# Substitutions in a nanobody modelled against a galectin

The target is a mammalian (Boreoeutheria) galectin, or possibly one domain of it, from a protein family that binds β-galactosides. The site lies mainly on β-strands and mixes nonpolar with charged side chains. The binder is a 117-residue nanobody (VHH), numbered sequentially along its chain and not by an antibody scheme. All structures and outcomes are predictions from modelled interfaces, not measurements.

Target sequence: MAGSFNVPHRTSLPEGIRVGTVLRIRGLVPDKAGRFYVNLLCSEEPGSDAALHFNPRLDESTVVFNSLERGTWGAEERGSGIPFQRGQPFDVLLIATEDGFKAVIADSEYHHFRYRIPPGRVRALEVGGDLQLELVKIF

Starting nanobody: QWQLVESGGGLVQAGGSLRLSCTASGFTDDDYYSGWYRQTAGNEREWVAFIYGGRYKEYADSVKGRFTISRDNAKNTVYLQMNSLKPEDTAVYYCAALGDDEDEPSWGQGTPVTVSS

Folding the sequences together gives this model.
């Protein structure tokens, strides 16, 4: 679905994520954005585990990747640089590979986050924070 | 929904090559996801390769170096060039596509590929 979305946005993934699944998120970073996120959640209930927390931080000039298990964040992974700019559009692919999620931003591989939680446990996609969301697709 | 028609499947000896085609009709979109999947009896569909637009491509580990996905936007056709085929590549091959204005992927009817020893 293309167009404007209310944020936070949530899409159910009742069959989870398989190898080869592609999540595409397109939008615009507002002029005063601090950070936004994409969560791959293991349930639709509050307090859910997150197989992936993908968190561009304009206020820290990096993108943070993490997992959430039973209320505890895992070890942070940070990519090189910040491939987002305030006031500019972005296009992110999150690709489920055999051994992790590959983040491709503006057609360039940015980071590969090895699985900590099996992707088949994912039940929802959530996008929120400081962004104007234009497109969310799951292929 | 797009209508997708696969072609190019058949019987081939191990070590041989086939080129699968998937032609879309119903509308055109320059930036869409499309891909190839395969399925053997009693098993779930397995991802093989995808292409986004005409540029970004990914392959399953089992086919890297042997298969190549490509797209001809003028013909609305996605190709899968399959080289160095093995008996393990025997399956029904399906193409799928998802445009920006669609909520769910469209699927073709499948084209069988048999690789004999």
């Amino acid at each position: 679905m293309a167009g404007s979305f209310n944020v936070p946005h949530r899409t159910s993934l009742p069959e989870g994520i398989r190898v080869g699944t592609v999540l595409r998120i397109r939008g615009l970073v507002p002029d005063k954005a601090g950070r936004f996120y994409v969560n791959l959640l293991c349930s639709e209930e509050p307090g859910s585990d997150a197989a992936l927390h993908f968190n561009p931080r304009l206020d820290e000039s990096t993108v943070v990747f993490n997992s959430l298990e039973r209320g505890t964040w895992g070890a942070e992974e940070r990519g090189s640089g910040i491939p987002f700019q305030r006031g500019q559009p972005f296009d992110v692919l999150l690709i489920a590979t055999e051994d992790g999620f590959k983040a491709v931003i503006a057609d360039s591989e940015y980071h590969h986050f090895r699985y900590r939680i099996p992707p088949g446990r994912v039940r929802a996609l959530e996008v929120g924070g400081d962004l104007q969301l234009e497109l969310v697709k799951i292929f | 929904q797009w209508q997708l028609v696969e072609s190019g499947g058949g019987l081939v000896q191990a070590g041989g090559s086939l080129r699968l085609s998937c032609t879309a009709s119903g509308f055109t979109d320059d930036d869409y996801y499309s891909g190839w999947y395969r399925q053997t009896a009693g098993n779930e569909r397995e991802w093989v390769a995808f292409i986004y637009g005409g540029r970004y491509k990914e392959y399953a580990d089992s086919v890297k170096g042997r298969f190549t996905i490509s797209r001809d936007n003028a013909k609305n056709t996605v190709y899968l060039q399959m080289n160095s085929l093995k008996p393990e590549d025997t399956a029904v091959y399906y193409c799928a596509a998802l445009g920006d204005d669609e909520d769910e992927p469209s699927w073709g009817q499948g084209t069988p590929v048999t690789v004999s020893s």

In the starting model, binder Y33, W47, F50 and Y56 cover target V19, G20, V22, L93, I95 and V104, while A96, L98 and P105 of CDR3 gather around target F139. Salt bridges join binder R55 to target D107, binder E58 to target K102, and binder D100 to target R24 and R26. Each mutant is made from and compared with the parent, the best design so far, and only favored substitutions are carried forward.

1. P105->K in CDR3 leaves the prediction essentially unchanged. Lysine rests against target F139 as proline did, so its aliphatic stem may serve in place of the ring.

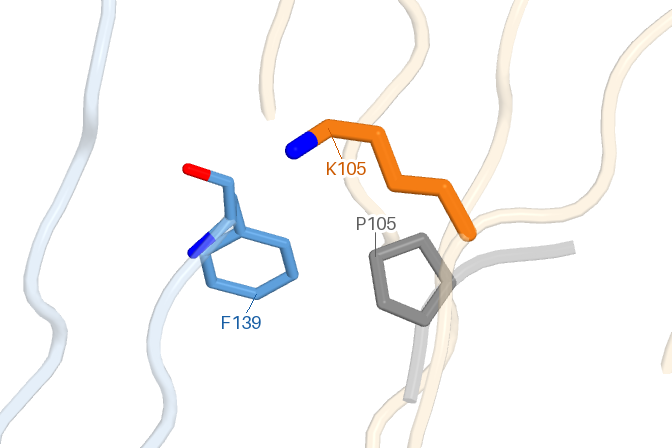
Binder P105->K beside target F139, with the old side chain in gray, the new one in orange and target residues in blue. In every panel, a dashed line is a polar contact in that particular model; the text counts only contacts that most of the models share.

2. D31->E in CDR1 is neither favored nor disfavored. The aspartate only grazes target R24, whereas the longer glutamate forms a salt bridge with it but also approaches the negative charge of target D91. The attraction and repulsion may cancel.

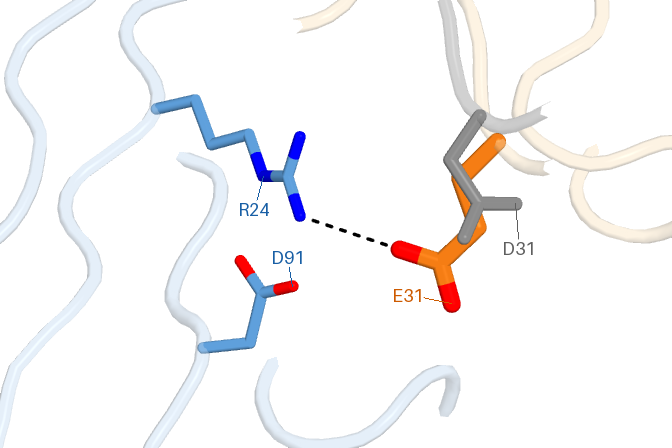
Binder D31->E with target R24 and D91.

3. The calculation disfavors D103->Y in CDR3. The aspartate lies at the fringe of target M1 and K137, and tyrosine keeps only a glancing contact with K137. Such light contacts explain little, although losing a negative charge near the lysine could contribute.

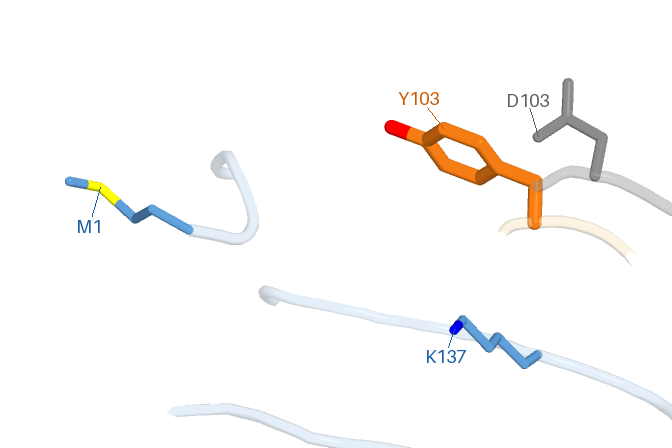
Binder D103->Y with target M1 and K137.

4. A96->L in CDR3 is disfavored. Alanine sits against target F139, but leucine hardly meets the ring, and binder P105 loses its contact with it too. The larger side chain probably disturbs the fit of the loop around F139.

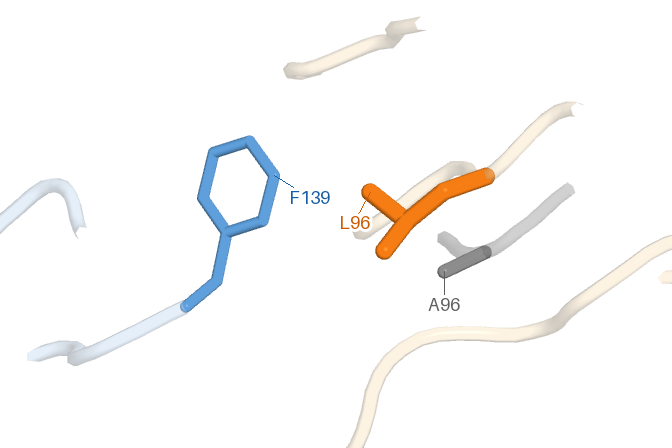
Binder A96->L with target F139.

5. Y52->F in CDR2 is favored by the calculation, and this mutant becomes the parent. Removing the hydroxyl costs a hydrogen bond to target R24, but the ring stays against that arginine and now also meets target L93. The added nonpolar contact may outweigh the lost bond.

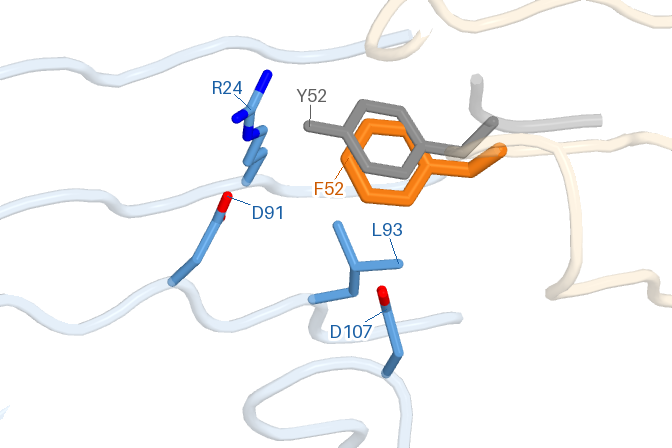
Binder Y52->F with target R24, D91, L93 and D107.

6. E58->N in CDR2 is strongly disfavored. Glutamate lies along target K102 and forms a salt bridge with it, while the shorter, neutral asparagine merely brushes K102 and target I95. Binder A96 and P105 also lose contact with target F139, although binder F52 gains it. The missing charge pair is the likeliest cause, perhaps compounded by this rearrangement.

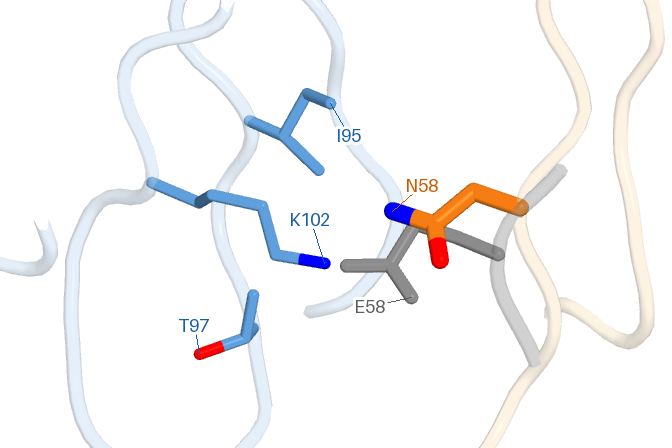
Binder E58->N with target I95, T97 and K102.

7. Together, F52->Y, G99->A and E102->Q make no appreciable difference, so the parent retains F52. The restored tyrosine hydrogen-bonds to target R24 and D91 and this time keeps the contact with target L93, which may be why the reversal is tolerated. In CDR3, position 99 still only skims target K137, and position 102 keeps its backbone hydrogen bond to that residue. The individual effects cannot be separated.

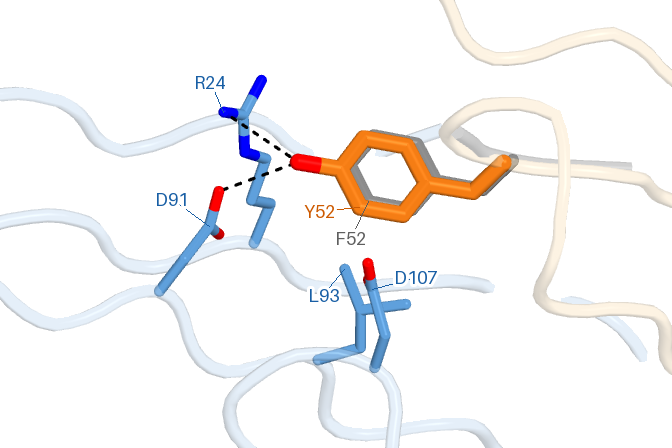
Binder F52->Y with target R24, D91, L93 and D107.

8. Y56->K in CDR2 is disfavored by the calculation. Tyrosine covers target I95 and V104, but lysine reaches only V104. Binder Y33 also loses its packing with target R24 and L93, as does binder A96 with target F139. New contacts from binder D31, F52 and E58, to target R24, F139 and I95 respectively, do not compensate. A broad ring appears to suit this nonpolar patch better than a flexible, charged chain.

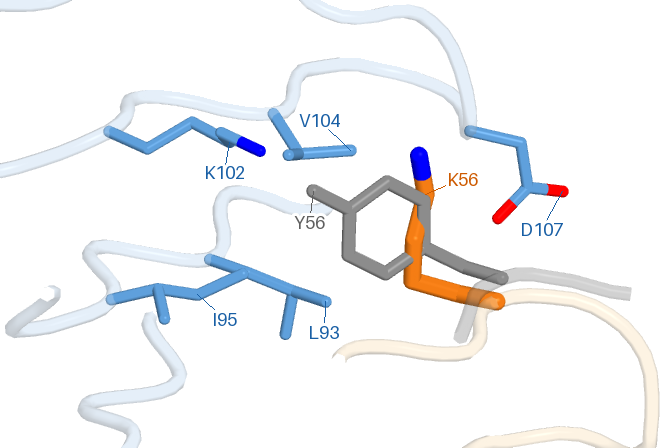
Binder Y56->K with target L93, I95, K102, V104 and D107.

9. The mutant combining F52->Y, D103->W and P105->M is strongly disfavored. In the parent, these positions touch target R24, L93, F139 and, faintly, K137. The mutant cannot be placed reliably on the target, so contacts offer no explanation. The result echoes the aromatic substitution at 103 in mutant 3, but no single change can be blamed.

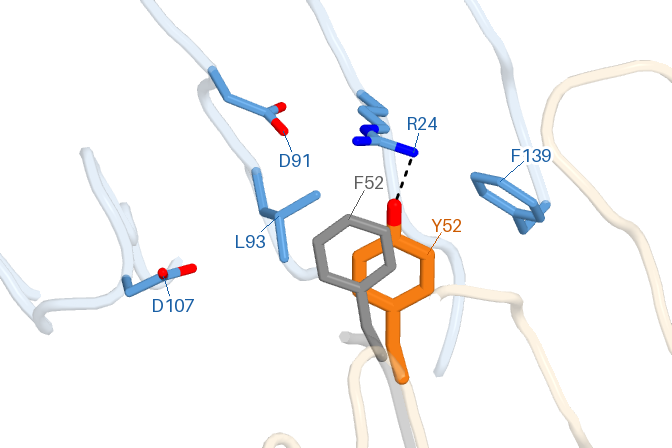
Binder F52->Y with target R24, D91, L93, D107 and F139.

10. Y33->Q, E102->W and D103->V are, as a set, heavily disfavored. The parent's Y33 in CDR1 spans target V22, R24, L93 and F139, and its E102 and D103 lie by target K137. Modelling yields no dependable arrangement for the mutant complex. Losing the ring and losing the acids near the lysine are both plausible causes, and they remain unresolved.

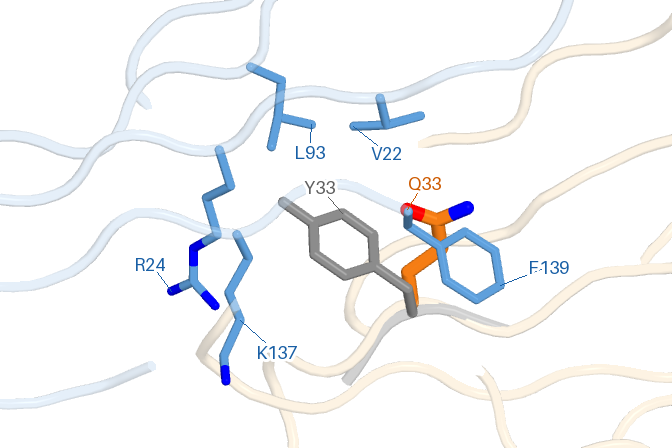
Binder Y33->Q, laid onto the earlier design's pose, with target V22, R24, L93, K137 and F139.

11. The calculation favors G53->R in CDR2, which joins F52 in the parent. Glycine makes no lasting contact, whereas arginine forms salt bridges with target D91 and D107. Pairing with these acids apparently outweighs the repulsion from nearby target R24.

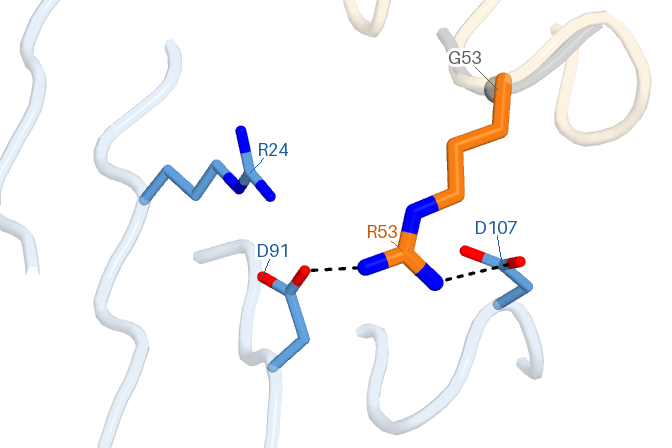
Binder G53->R with target R24, D91 and D107.

12. E102->Q on its own is neutral in the calculation. The hydrogen bond to target K137 persists, presumably because it runs through the backbone and does not require a charged side chain.

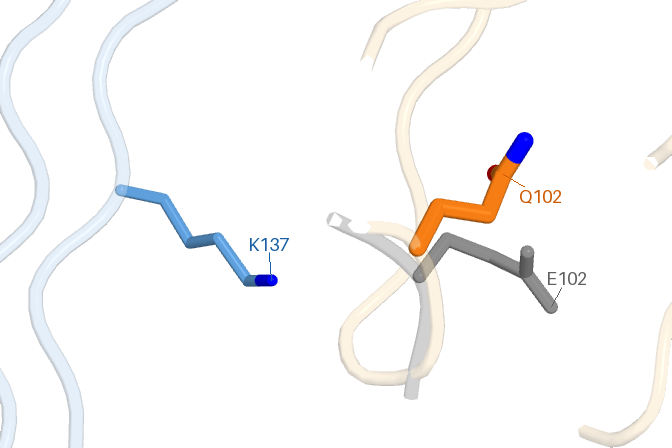
Binder E102->Q with target K137.

13. D30->S, Y33->D and R55->G are jointly favored, and all three pass into the parent. Position 30 stays clear of the target. At 33, aspartate gives up the tyrosine's contact with target V22, remains against target F139 and forms a salt bridge with target R24. Glycine at 55 removes a salt bridge to target D107. The neighbors adjust: binder F50 trades target I95 for G20 and F139, binder F52 trades target R24 for V22, and binder R53 loses its bridge to target D91. The new charge pair and the repacked rings may account for the gain, but no substitution is tested alone.

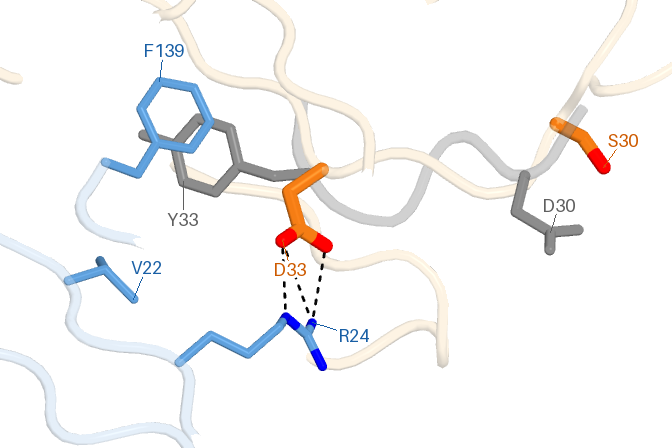
Binder Y33->D and D30->S with target V22, R24 and F139.

14. The combination of D33->Q, F50->V and G99->Q is strongly disfavored by the calculation. It removes the charge that pairs with target R24 and the ring that covers target G20, V22 and F139, and it adds bulk near target K137. Any of these could matter, but the mutant's placement is too uncertain for its contacts to be read.

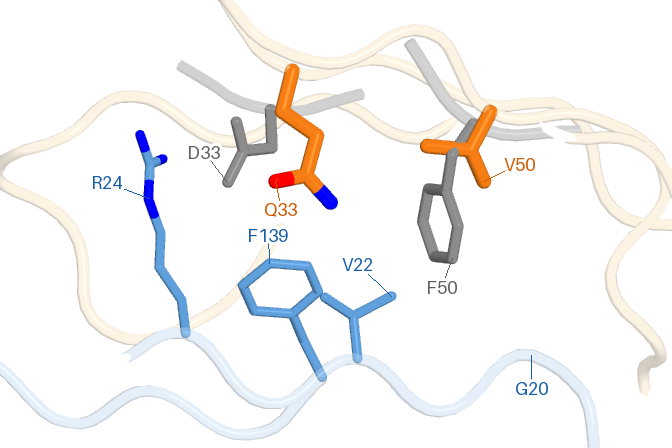
Binder D33->Q and F50->V with target G20, V22, R24 and F139.

15. E102->Q, made in the current parent, again leaves the prediction about level and is not kept. The backbone hydrogen bond to target K137 survives. Binder D103 loses the salt bridge it makes with that lysine in this parent, at no evident cost.

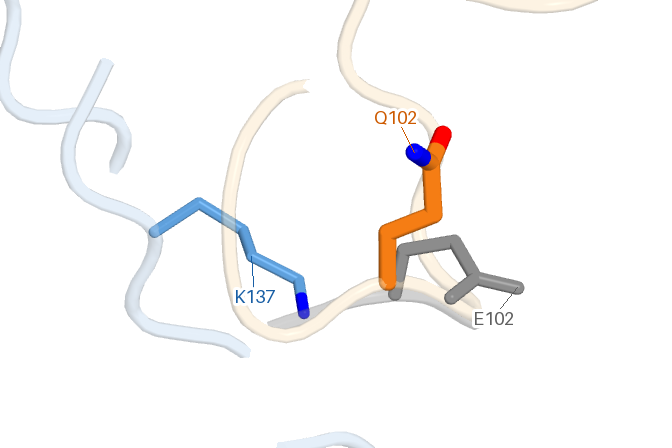
Binder E102->Q beside target K137.

The best design overall is mutant 13, which carries D30->S, Y33->D, Y52->F, G53->R and R55->G. The calculation strongly favors it over the starting nanobody, and its interface is predicted with confidence.

Final nanobody: QWQLVESGGGLVQAGGSLRLSCTASGFTDSDYDSGWYRQTAGNEREWVAFIFRGGYKEYADSVKGRFTISRDNAKNTVYLQMNSLKPEDTAVYYCAALGDDEDEPSWGQGTPVTVSS

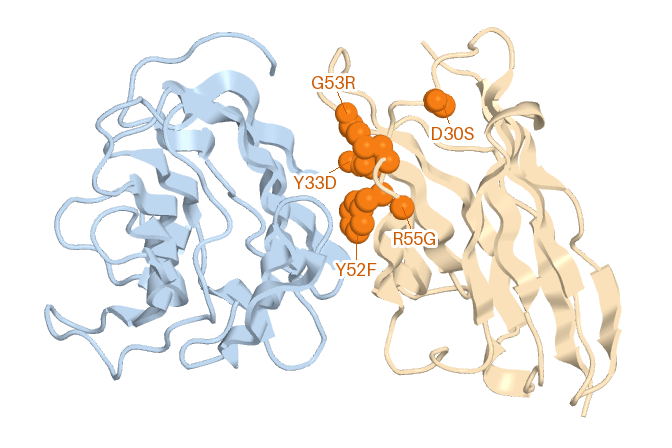
The whole final complex, with the target in pale blue, the binder in pale orange and the side chains that differ from the start as orange spheres.

Against this galectin, the predictions favor a binder with an aromatic center and complementary charges around it. Binder F50, F52 and Y56, with framework W47, cover the nonpolar surface formed by target V19, G20, V22, L93, I95 and V104. Single substitutions support phenylalanine at 52 and tyrosine over lysine at 56, while the roles of 47 and 50 are inferred mainly from contacts. Binder A96, L98 and P105 surround target F139, with small alanine preferred to leucine at 96 and lysine tolerated at 105.

Among the charges, the clearest preferences are for glutamate at binder 58, facing target K102, and arginine at binder 53, although the salt bridges that R53 first makes are absent from the final model. Binder D33 and D100 pair with target R24 and R26, but neither is tested in isolation. Binder 102 accepts glutamate or glutamine. The predictions argue against a short neutral residue at 58, added bulk at 96, lysine at 56 and an aromatic residue at 103. They also suggest that a new salt bridge need not help when it brings like charges together, as at binder 31.